# Antibody variants against large ribosomal subunit protein bL21

Target, bL21: MKKAVIVSGGHQFIVSEKETLKVDLVGDKKTLKFEPLMIIDGDNVKVGTPVVKDAVVEAKVIEESVKDDKVTSIRYKAKKRVNKKRGHRQQHSVIQITKIG

Starting antibody Fv: VH: QVQLVQSGAEVKKPGASVKVSCKASGYTLTNHSLHWVRQAPGQGLEWMGRIRPYDGDAKYAPRLQDRVTMTRDTSTSTVYMELSSLRSEDTAVYYCARLLNPLPQYWGQGTTVTVSS VL: DVVMTQSPLSLPVTLGQPASISCKSSQSLEFSKGYVFLNWFQQRPGQSPRRLIYEMTNRDSGVPDRFSGSGSGTDFTLKISRVEAEDVGVYYCMQDLYRPKTFGQGTRLEIK

The site consists of target strands and adjoining loops. In the starting model, the heavy chain faces acidic target residues D28, E63 and E64 and reaches target Q91, while the light chain covers target K30, T31, E58, K60 and T98. Each chain is numbered sequentially, without an antibody numbering scheme. All structures and effects are computed, not measured. Each design is built on and compared with the current lead, initially the starting Fv.

## CDR-L1 and the heavy-chain loops

The first design, heavy R50N with light Y35L, is predicted to bind much more weakly. In the current lead, heavy R50 forms salt bridges with target D28 and E64, and light Y35 lies against target K60 and T98. The variant has no reliable bound model; loss of the charge, the aromatic ring or both could be responsible.

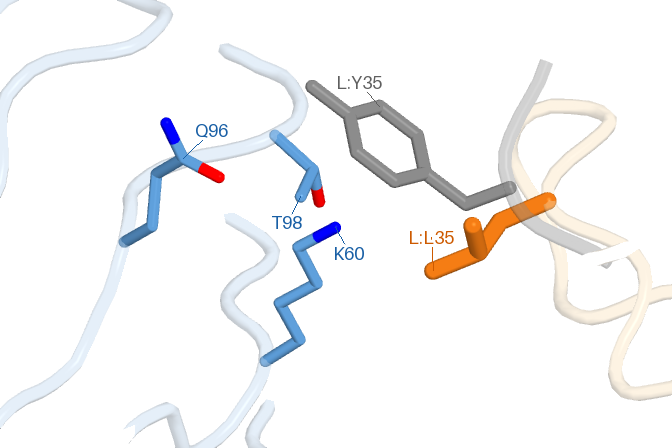
Light Y35L beside target K60, Q96 and T98, with the old side chain gray, the new one orange and target residues blue. In every panel, a dashed line is a polar contact in that particular model; the discussion ignores those that don't recur across predictions.

Heavy Y54H with heavy P102E is predicted to improve binding, and both mutations are carried forward. In CDR-H3, a proline that only grazes target I62 gives way to a glutamate that pairs with target K60. In CDR-H2, the smaller histidine retains contact with target Q91 but not L25, and elsewhere heavy S33 loses its hydrogen bond to target E64. The new salt bridge may outweigh these losses, although neither mutation is tested alone.

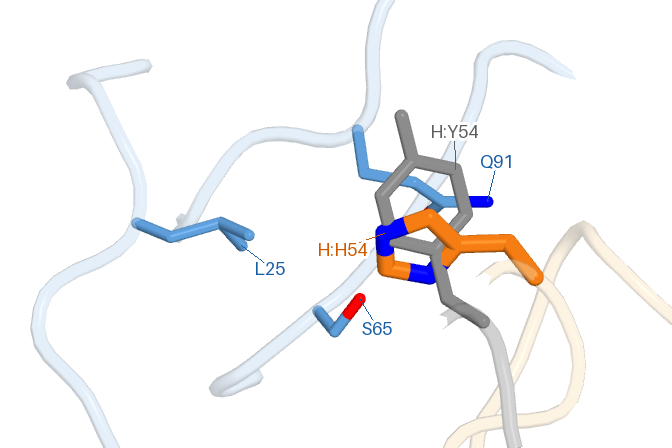
Heavy Y54H with target L25, S65 and Q91.

Light Y35T is strongly disfavored by the calculation. No dependable complex emerges, but this single mutation shows that the CDR-L1 position matters in itself. A short, branched threonine probably cannot replace the broad ring resting on target K60 and T98, despite keeping a hydroxyl.

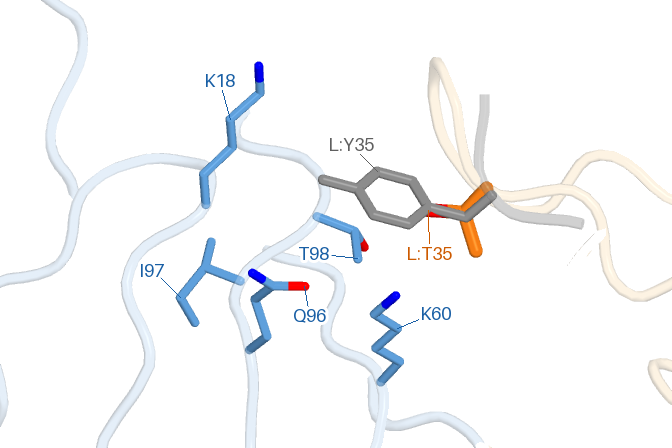
Light Y35T near target K18, K60, Q96 and T98.

The design carrying light F31L and light S32T is predicted to bind more weakly. Light F31 spreads across target T31, K33, E58 and A59, whereas leucine meets target T31 and T98. Threonine keeps the serine's hydrogen bond to target E58 but loses its bond and packing with target T98. New hydrogen bonds from heavy N101 to the target backbone at V61 and I62 apparently do not compensate.

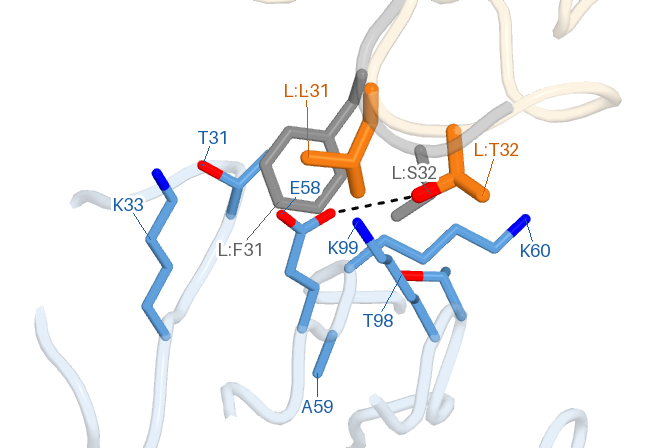
Light F31L and S32T among target T31, K33, E58, A59 and T98.

Combining heavy H54L with light F31H is predicted to impair binding severely. The mutations remove the ring that contacts target Q91 and put a smaller, more polar one at the position covering target T31, K33, E58 and A59. Without a trustworthy model of the complex, neither can be singled out.

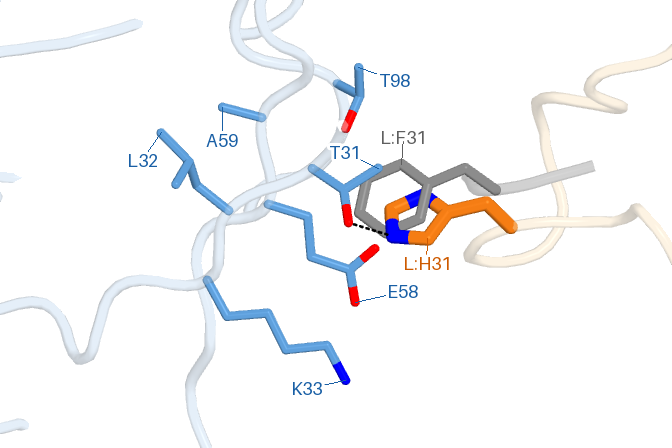
Light F31H alongside target T31, K33, E58 and A59.

Heavy R52V with heavy K59E is disfavored by the calculation. In CDR-H2, valine gives up the arginine's salt bridge to target E64 and packing against target S65, and only brushes target D28. Glutamate puts a negative charge near that same aspartate, where lysine previously rested. Heavy R50 also loses its bridge to target E64. Heavy S33 and H54 gain hydrogen bonds, but the acidic surface appears to prefer a positive loop.

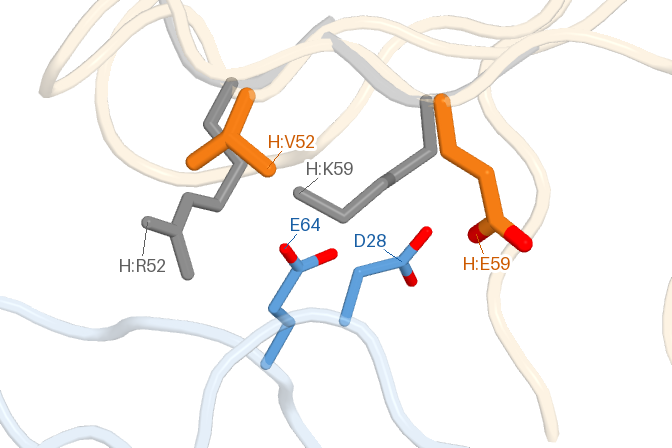
Heavy R52V and K59E with target D28 and E64, the old binder superimposed on the new pose.

## CDR-H1 and the surface around target K30 and K60

With heavy S33N, the antibody is predicted to bind more tightly, and this design becomes the current lead. The CDR-H1 serine makes only glancing contact with target E63, E64 and S65, while asparagine hydrogen-bonds to target E64. Its longer side chain plausibly brings a neutral donor within reach of the carboxylate.

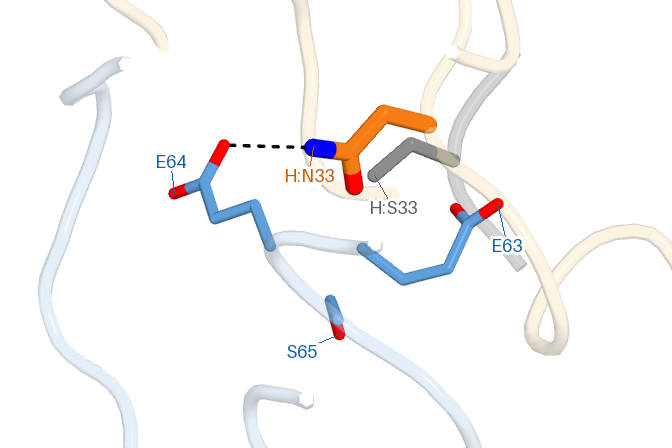
Heavy S33N next to target E63, E64 and S65.

Heavy N101R is predicted to impair binding greatly. The CDR-H3 asparagine hydrogen-bonds to target K30, and the arginine variant cannot be placed reliably. One possible reason is that this background does not tolerate another positive charge near the target lysine.

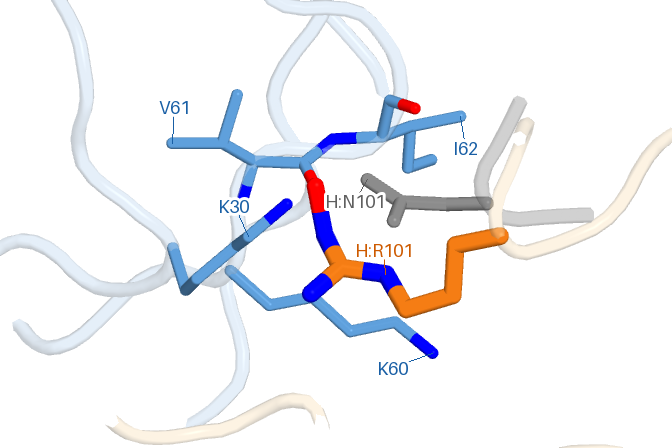
Heavy N101R with target K30, K60, V61 and I62.

Pairing heavy R50N with light Y35H gives a design predicted to bind far more weakly. In the current lead, heavy R50 touches target D28 and pairs with target E64, while light Y35 covers target K60 and T98. The new contacts are uncertain, but keeping a ring at light 35 does not suffice in this combination.

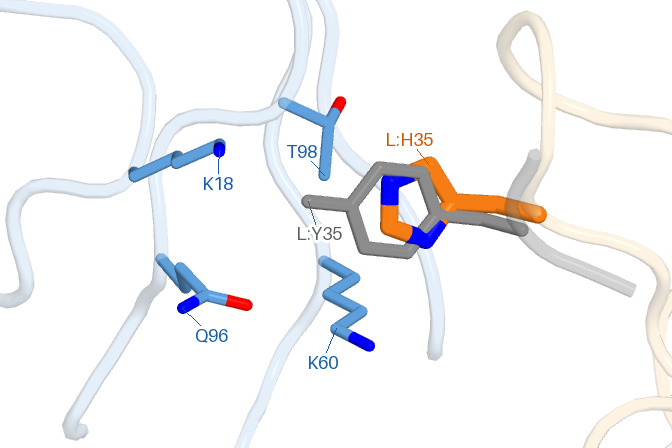
Light Y35H near target K18, K60, Q96 and T98.

Heavy T30H together with light F37E is heavily disfavored by the calculation. Heavy T30 bonds to target Q91 through its backbone, and light F37 sits against target K30, T31 and K60. Glutamate could in principle pair with the lysines, but it removes an aromatic surface suited to their aliphatic stems. No convincing bound model is available to test this reading.

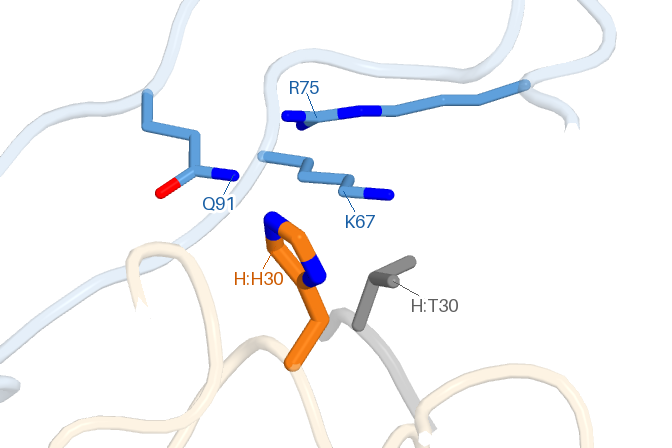
Heavy T30H with target K67, R75 and Q91.

The design with heavy E102F and light D96Y is predicted to bind much more weakly. Each mutation replaces a salt-bridging acid with an uncharged ring: heavy E102 pairs with target K60, and light D96 with target K30. The variant's placement is unresolved, so lost charge pairing and added bulk both remain possible causes.

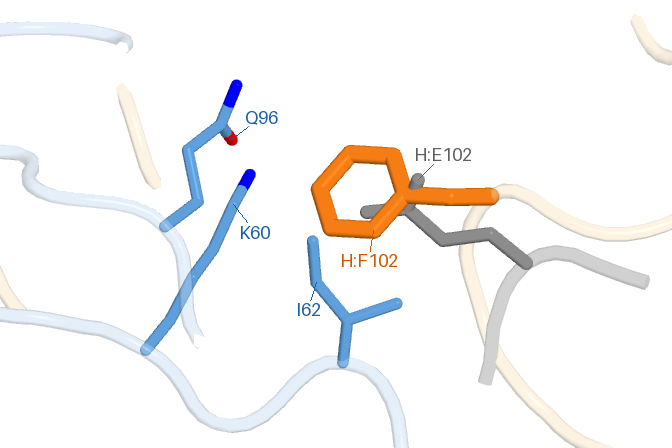
Heavy E102F beside target K60, I62 and Q96.

Heavy E102R plus light Y35L is predicted to impair binding sharply. Both original residues contact target K60, the glutamate by charge and the tyrosine by packing. No reliable complex results, but arginine would be expected to repel this lysine, and leucine to cover it less well.

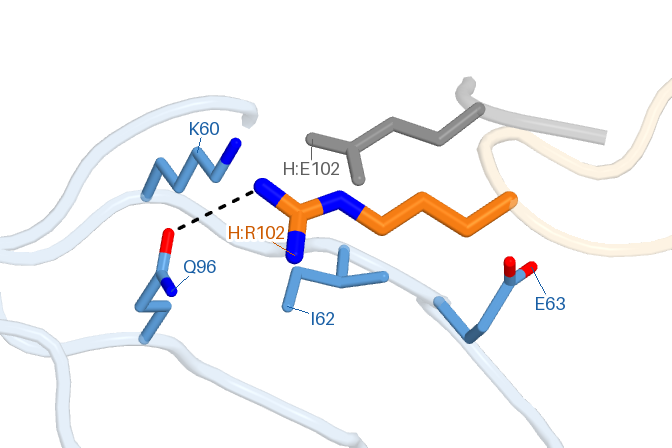
Heavy E102R with target K60, I62, E63 and Q96.

Heavy N101R with light K101D is favored by the calculation, and both mutations enter the current lead. In CDR-L3, a lysine with no persistent target contact becomes an aspartate that forms a salt bridge with target K30. Heavy R101 trades the hydrogen bond to target K30 for one to the backbone of target V61, while staying near the lysine's positive charge. Because heavy N101R alone is strongly disfavored in the same background, light K101D accounts for the reversal, probably by balancing local charge.

Elsewhere, heavy N31 gains a backbone hydrogen bond with target K67, heavy H32 bonds to target E63, and heavy R50 regains its bridge to target D28. Light F31 loses packing with target K33, as do light F37 and D96 with target K30.

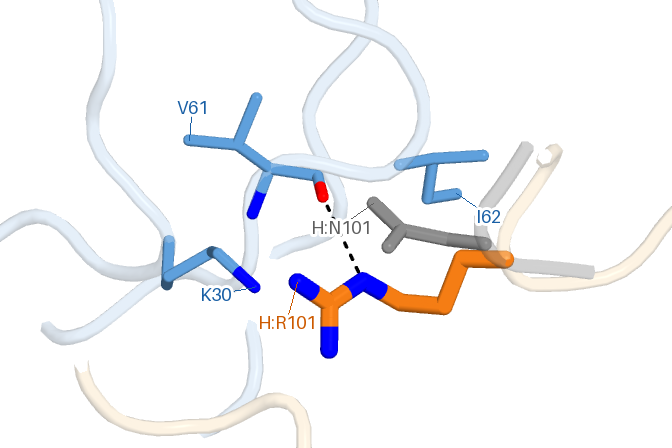
Heavy N101R near target K30, V61 and I62.

## The target segment from K60 to E64

Heavy T30M with heavy R50I is predicted to bind far more weakly. Isoleucine cannot reproduce the arginine's salt bridges to target D28 and E64, whereas methionine could in principle keep the backbone bond to target Q91. Charge loss is a plausible cause, but the mutations are not separated and the bound geometry is uncertain.

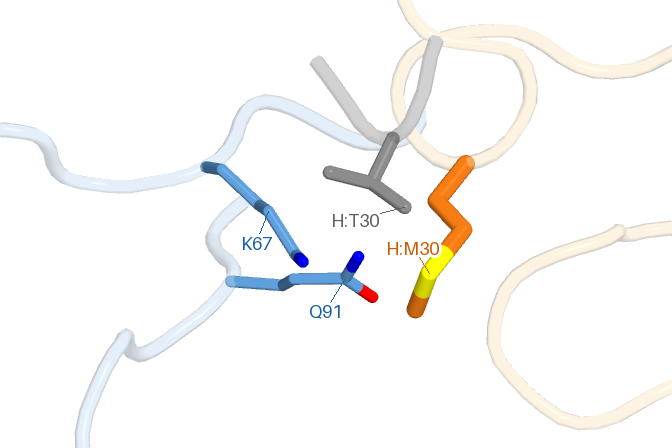
Heavy T30M beside target K67 and Q91.

The combination of heavy N33D and light D101I is strongly disfavored by the calculation. Aspartate replaces the hydrogen-bond donor for target E64 with a like charge, and isoleucine removes the partner of target K30 while heavy R101 remains. Either could upset the charge balance, although no credible model of the complex shows how.

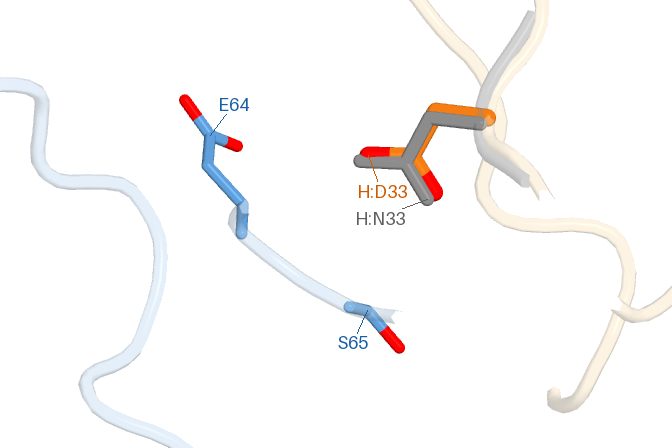
Heavy N33D with target E64 and S65.

Heavy L100Y with light Y35K is predicted to impair binding severely. The new tyrosine lies against target E63, as the leucine does, but light K35 exchanges packing with target K60 and T98 for a probably repulsive approach to that lysine. Heavy H32 also loses its hydrogen bond to target E63, and light F37 its contact with target T31.

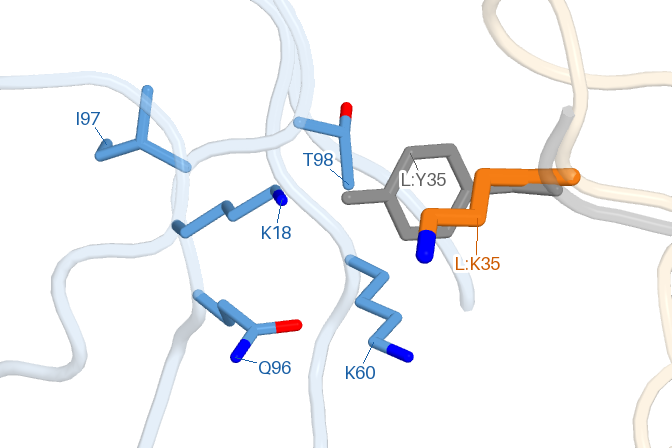
Light Y35K near target K18, K60, Q96 and T98.

## The complete interface

The best design carries heavy S33N, Y54H, N101R and P102E with light K101D. It is predicted to bind much more tightly than the starting Fv, and its interface is modelled with confidence.

Final sequence: VH: QVQLVQSGAEVKKPGASVKVSCKASGYTLTNHNLHWVRQAPGQGLEWMGRIRPHDGDAKYAPRLQDRVTMTRDTSTSTVYMELSSLRSEDTAVYYCARLLRELPQYWGQGTTVTVSS VL: DVVMTQSPLSLPVTLGQPASISCKSSQSLEFSKGYVFLNWFQQRPGQSPRRLIYEMTNRDSGVPDRFSGSGSGTDFTLKISRVEAEDVGVYYCMQDLYRPDTFGQGTRLEIK

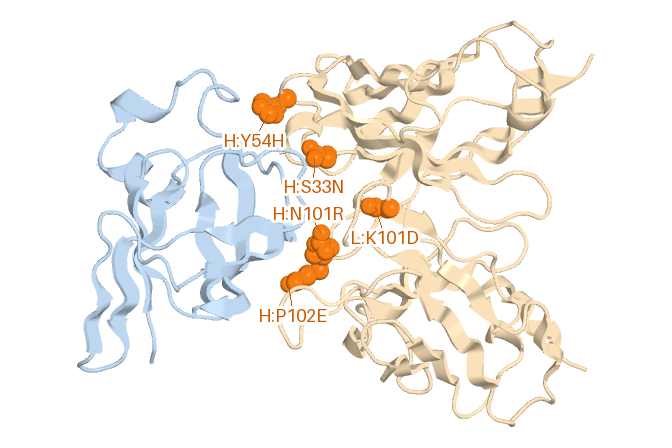
The final complex, with the target pale blue, the binder pale orange and side chains that differ from the start as orange spheres.

The predictions favor a binder that matches charge patch by patch. Target D28 and E64 suit basic residues, as at heavy R50, R52 and K59 and light R99, together with a neutral donor at heavy N33. Target K60 suits acids at heavy E102 and light E55, and target K30 an acid at light D101, although light E55 and R99 are never varied. Arginine at heavy 101 is favored only alongside light D101.

In CDR-L1, the calculations favor large aromatic rings at light 31, 35 and 37, with the clearest evidence for Y35, and a small hydrogen-bonding residue at light 32. Chiefly on the evidence of paired mutations, they argue against shrinking or charging these rings, removing salt-bridge partners, and placing uncompensated like charges beside target D28, K30, K60 or E64.